Designing a minibinder against the E3 ligase AIP2

The starting design is an 83-residue minibinder that lays a helix and a strand against the E3 ubiquitin-protein ligase AIP2 of Camelina sativa. All structures and binding effects here are computed, and none has been tested experimentally.

Target sequence, possibly a single domain: MILLGKIKAEVLKNLNMETESCSICLENLVSGPKPCDFMTRMTCSHVFHGFCLFEWLKRKHTCPLCRTVL

Starting binder: SDEKVKAIPTIEEEDGKPVIRIRISSSGLGKLEKIIMKESPKMNIPYIEIAPEAPPIFQMILKGKFTREDAEKFVKKVKEIFS

Computed backbone of the complex, before any changes:
Amino acid sequence: MILLGKIKAEVLKNLNMETESCSICLENLVSGPKPCDFMTRMTCSHVFHGFCLFEWLKRKHTCPLCRTVL
Amino acid sequence: SDEKVKAIPTIEEEDGKPVIRIRISSSGLGKLEKIIMKESPKMNIPYIEIAPEAPPIFQMILKGKFTREDAEKFVKKVKEIFS
Repeated sequence: MILLGKIKAEVLKNLNMETESCSICLENLVSGPKPCDFMTRMTCSHVFHGFCLFEWLKRKHTCPLCRTVL
Repeated sequence: SDEKVKAIPTIEEEDGKPVIRIRISSSGLGKLEKIIMKESPKMNIPYIEIAPEAPPIFQMILKGKFTREDAEKFVKKVKEIFS
């Protein structure tokens, strides 16, 4: 949905992460896998696309970047 | 059930705004993901925080521009699907 995309971009702007990439899929956080994807953030502060992190968490209980355990 | 994985949603407030906290196990994540992907555009959930608890259990905190009424509808759907 167009509104969700605007809210996502606003969140990334406020986090100063507009140019950051998801380290799972290597695509920019602002665009990501097609449709209305949300963002996810681990308590270690690393941010990923929602789809990417959910697929990871089905197999692992750690942050993809720093390996902090959930 | 004793061995059955659960998703336990609650509605909390952060700075006067509703947030949805879901206690979930890794094995229930597939079902929960489907619900979230379907509902996040409707509810404007651009952002989910993932917090540790004790593997395989963790917490998800859904944040966005939704009303408490929207959050209640979402929580009801989660409860129906997870029993």

Binder Pro46, Ile48 and Ile50 form backbone hydrogen bonds along the target's Met39 to Thr43. From the binder's first helix, Leu29, Glu33, Ile36 and Met37 cover a hydrophobic patch made by target Phe38, Phe51, Phe54 and Leu57. Each variant mutates the running best, initially this design.

1. Problem: Could p.Tyr47Arg with p.Ala51Gly cost the binder some of its grip? Solution: Yes, the predicted grip loosens. Binder Tyr47 lies against target Arg41 and hydrogen-bonds to it, whereas arginine only grazes the target. Charge repulsion may contribute, as may glycine's flexibility within a strand.

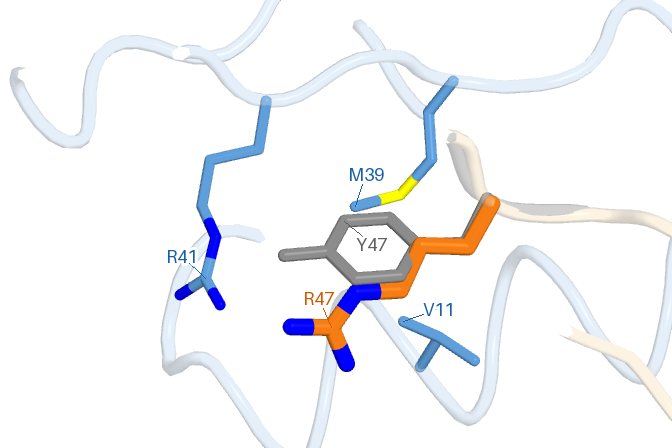
Binder p.Tyr47Arg near target Val11, Met39 and Arg41, with the old side chain gray, the new one orange and target residues blue. Only one of the repeated predictions is pictured each time, with dashes for its possible hydrogen bonds; the text counts only contacts that most of the models share.

2. Problem: After p.Ile45Thr and p.Ile48Leu, how well does this binder bind? Solution: Less well than before, the model predicts. Thr45 reaches target Glu10, and Leu48 adds target Thr40 and Phe54. However, binder Ser26 loses its hydrogen bond to target His61, and binder Glu33 its salt bridge to target Lys58, suggesting that the helix sits differently.

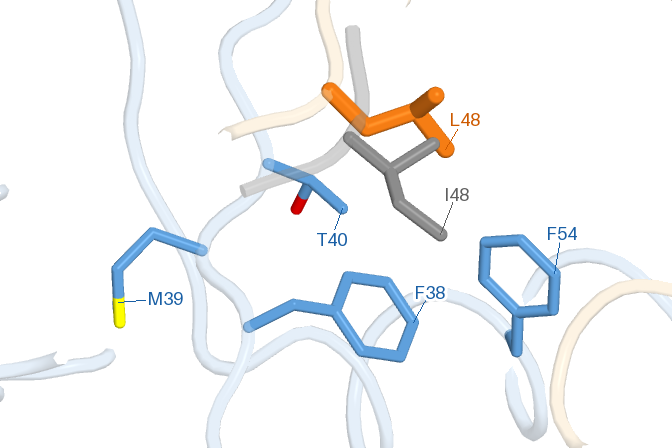
Binder p.Ile48Leu among target Phe38, Met39, Thr40 and Phe54.

3. Problem: What would you expect p.Ser40Ile and p.Tyr47Leu to do to binding, if anything? Solution: They are predicted to strengthen it. Ile40 rests on target Phe38, which serine hardly reaches. Leu47 gives up tyrosine's hydrogen bond but spans target Met39, Thr40 and Arg41. Broader nonpolar contact plausibly helps, and both mutations enter the running best.

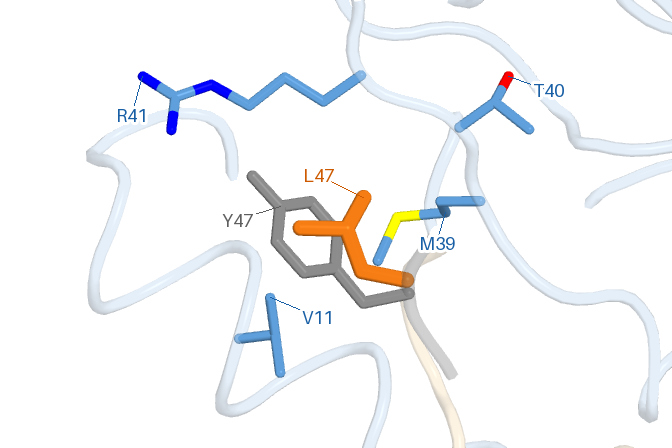
Binder p.Tyr47Leu beside target Val11, Met39, Thr40 and Arg41.

4. Problem: Weaker or stronger: the binder with p.Ser26Thr and p.Gly30Trp? Solution: Neither, as modelled. Thr26 touches target His61 but lacks serine's hydrogen bonds to that residue and the target's Leu57 backbone. Trp30 leans on target Lys58, perhaps compensating. Neither mutation is kept.

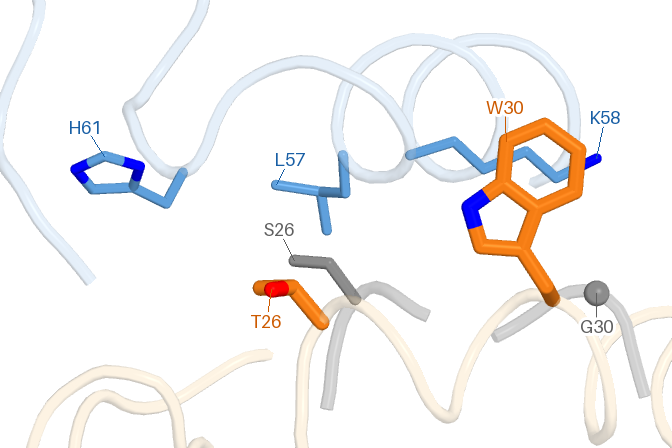
Binder p.Ser26Thr and p.Gly30Trp near target Leu57, Lys58 and His61.

5. Problem: Could p.Pro41Met with p.Glu49Asp loosen the binder's hold? Solution: No, the computed hold stays about the same. Met41, like proline, only skims the target. Asp49 gains a salt bridge to target Arg41, but the pair brings no clear benefit and is set aside.

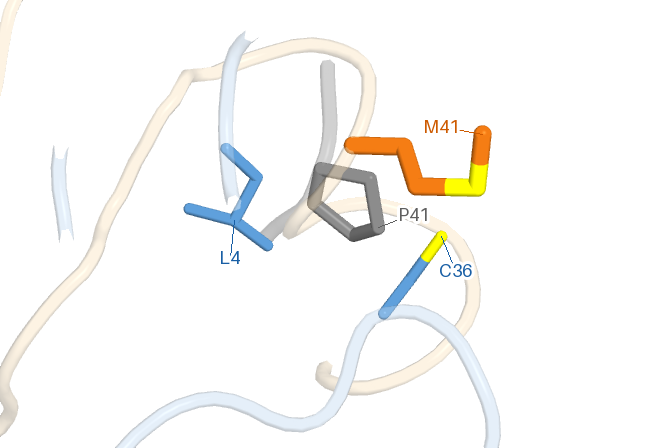
Binder p.Pro41Met near target Leu4 and Cys36.

6. Problem: How well does the binder bind after p.Ser26Met and p.Pro41Leu? Solution: About as well as before, by prediction. Met26 trades serine's hydrogen bonds for simple contact with target His61, while Leu41 settles against target Cys36. These changes may cancel or matter little, and the running best stands.

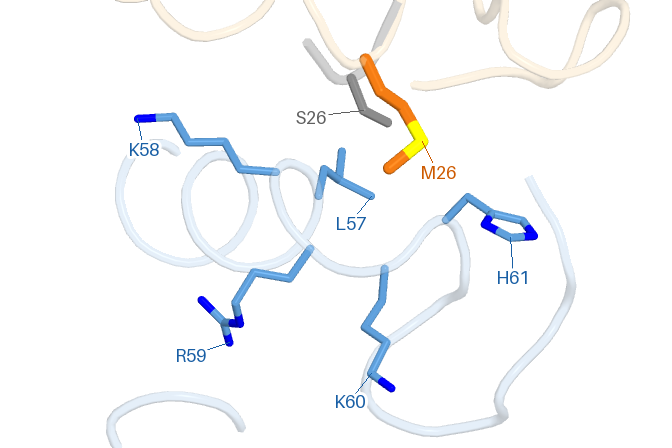
Binder p.Ser26Met beside the target stretch from Leu57 to His61.

7. Problem: What effect, if any, would you expect from p.Glu33Gln and p.Ile48Arg? Solution: Much weaker predicted binding. The variant cannot be placed reliably, so its contacts are unknown. Glutamine lacks the charge for Glu33's salt bridge to target Lys58, and arginine puts a charge where Ile48 meets target Phe38, probably a poor match.

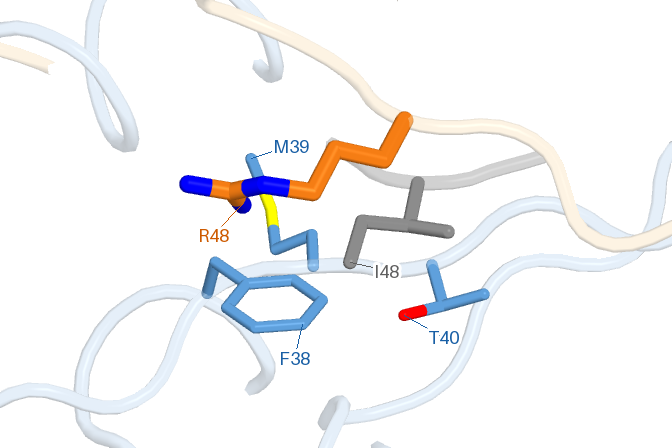
Binder p.Ile48Arg with target Phe38, Met39 and Thr40.

8. Problem: Weaker or stronger: the binder with p.Pro41Gly and p.Leu47Ala? Solution: Weaker, in the model. Position 41 stays marginal, while Ala47 keeps target Met39 but loses Thr40 and Arg41. Alanine seems too short to span this strand, though glycine could also loosen the binder's helix.

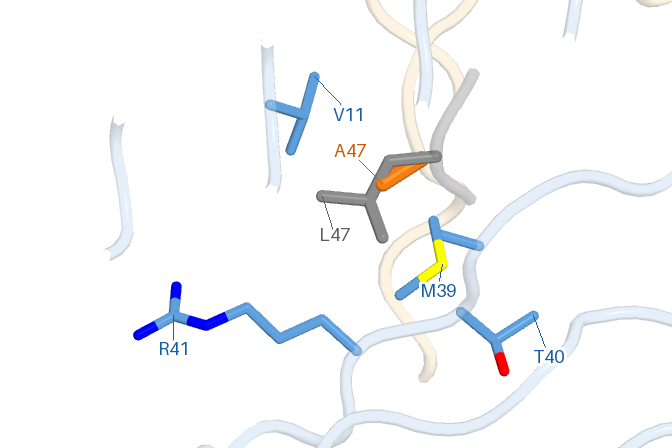
Binder p.Leu47Ala facing target Val11, Met39, Thr40 and Arg41.

9. Problem: Could p.Ser26Ala and p.Leu29Phe cost the binder some grip? Solution: No, the predicted grip is essentially unchanged. Ala26 touches target His61 without hydrogen bonding, and Phe29 covers target Phe54, Leu57 and Lys58, just as leucine does. The larger ring finds no new partner, and neither mutation carries forward.

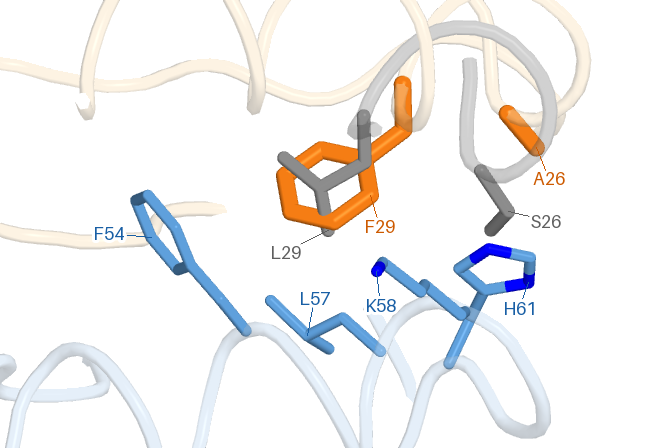
Binder p.Leu29Phe and p.Ser26Ala with target Phe54, Leu57, Lys58 and His61.

10. Problem: After p.Pro52Asp and p.Phe58Lys, how well does this binder bind? Solution: It is expected to bind less well. Asp52 loses proline's contact with target Thr43. Binder Phe58 nestles against target Leu57 and Leu70, whereas lysine merely brushes the latter. Charged side chains probably suit this oily corner poorly.

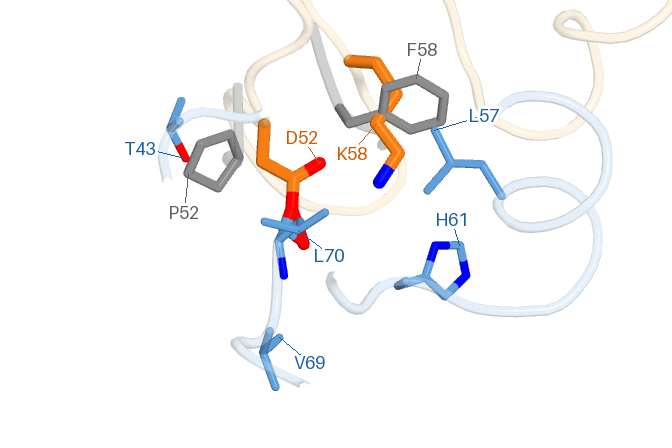
Binder p.Pro52Asp and p.Phe58Lys near target Thr43, Leu57 and Leu70.

11. Problem: What would you expect p.Glu49Asp with p.Phe58Trp to do to binding? Solution: The prediction is that they strengthen it, and both join the running best. Asp49 forms a salt bridge with target Arg41, which glutamate scarcely contacts, and Trp58 retains target Leu57 and Leu70. Because variant 5 has the same bridge without a gain, the bridge may not be the whole explanation.

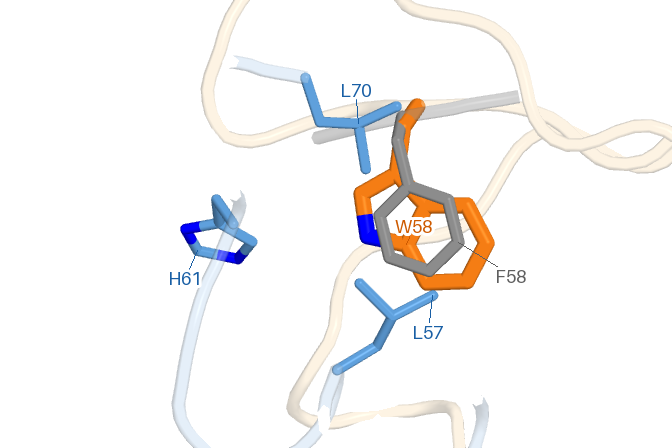
Binder p.Phe58Trp beside target Leu57, His61 and Leu70.

12. Problem: Weaker or stronger: the binder with p.Ile40Asn and p.Trp58Phe? Solution: Stronger, as computed, and both are adopted. Asn40 exchanges contact with target Phe38 for a hydrogen bond to the target's Cys36 backbone. The restored Phe58 meets the same leucines as tryptophan. Bonding to the target loop may explain the gain, which comes although binder Glu33 loses its salt bridge.

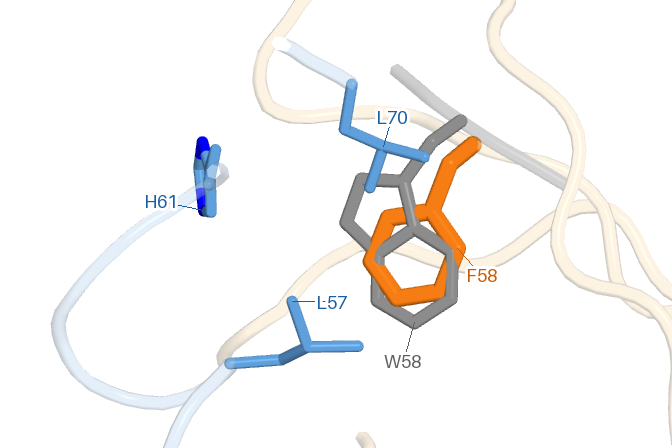
Binder p.Trp58Phe beside target Leu57, His61 and Leu70.

13. Problem: Could p.Met60Tyr cost the binder some of its hold? Solution: No, the predicted hold tightens, and this lone mutation earns the credit and is kept. Like methionine, Tyr60 meets target Phe54, but now ring against ring, which may fit better. Binder Leu32 also reaches that phenylalanine, while binder Phe58 moves from target Leu57 to His61.

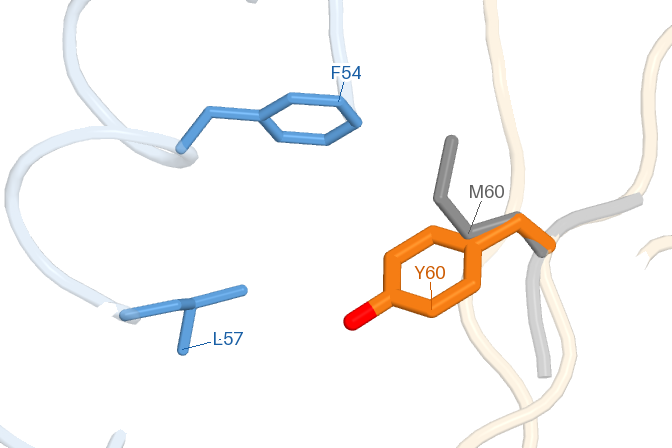
Binder p.Met60Tyr near target Phe54 and Leu57.

14. Problem: How well does the binder bind after p.Met37Lys and p.Tyr60Phe? Solution: Far less well, by prediction. Met37 touches target Lys34, Asp37, Phe38 and Phe51, but lysine retains only the last. Phe60 keeps target Phe54 and adds Leu57. Losing methionine's nonpolar packing looks the likelier cause, although tyrosine's hydroxyl could also matter.

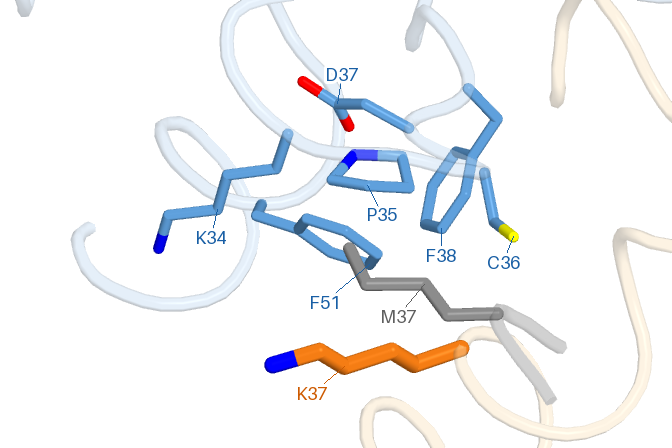
Binder p.Met37Lys with target Lys34, Asp37, Phe38 and Phe51.

15. Problem: What, if anything, would you expect p.Pro46Lys and p.Ile48Val to do? Solution: They greatly weaken modelled binding, and no trustworthy arrangement emerges. In the running best, Pro46 tucks against target Ile7, Lys8 and Val11, and Ile48 against target Phe38. Lysine might be repelled by target Lys8, and the smaller valine might leave a gap.

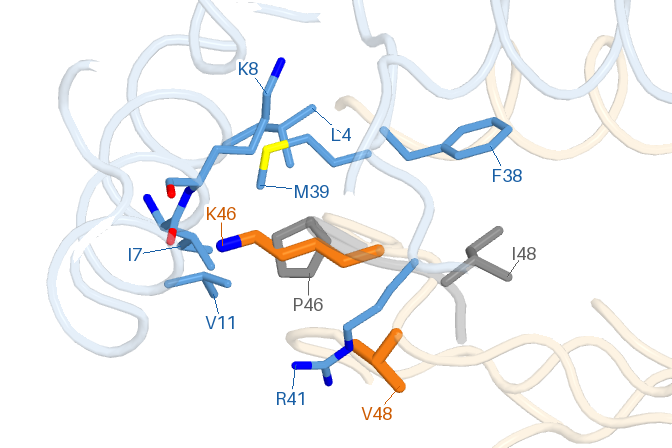
Binder p.Pro46Lys and p.Ile48Val, overlaid on the earlier design's pose, near target Ile7, Lys8, Val11 and Phe38.

16. Problem: Weaker or stronger: the binder with p.Glu33Leu and p.Ile48Pro? Solution: Far weaker, in the prediction, with a placement too uncertain to interpret. Leucine replaces a glutamate lying on target Phe51 and Phe54. Proline lacks an amide hydrogen, so it probably disrupts Ile48's backbone pairing with target Met39 and Arg41.

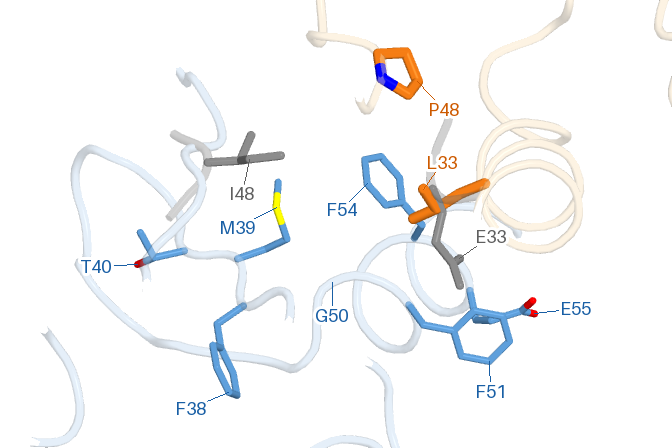
Binder p.Glu33Leu and p.Ile48Pro with target Phe38, Met39, Phe51 and Phe54.

The overall best is variant 13, carrying p.Ser40Asn, p.Tyr47Leu, p.Glu49Asp and p.Met60Tyr relative to the start. It is predicted to bind far better than the starting design, with a confidently modelled interface.

Final binder: SDEKVKAIPTIEEEDGKPVIRIRISSSGLGKLEKIIMKENPKMNIPLIDIAPEAPPIFQYILKGKFTREDAEKFVKKVKEIFS

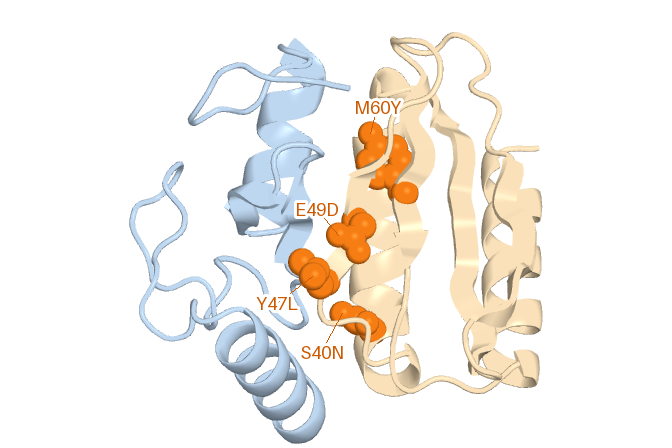
The final complex, with the target pale blue, the binder pale orange and side chains that differ from the start as orange spheres.

The predictions favor a binder that pairs its backbone with the target's Met39 to Arg41 strand. Binder Pro46 and Ile48 supply nonpolar packing there, Leu47 spans the strand, Asp49 answers the charge of target Arg41, and Ile50 continues the pairing. Over the target's phenylalanine patch, they favor hydrophobic binder residues at 29, 32, 36 and 37, plus Tyr60, the only mutation tested alone. Binder position 58 accommodates an aromatic ring, and Asn40 offers a hydrogen bond to the target's loop. Binder positions 26 and 41 tolerate several side chains.

The cautions are inferred from paired mutations. The predictions argue against charges at binder positions 37, 46, 52 and 58, against arginine or alanine at 47, and above all against replacing Ile48, since every variant that does so has weaker computed binding.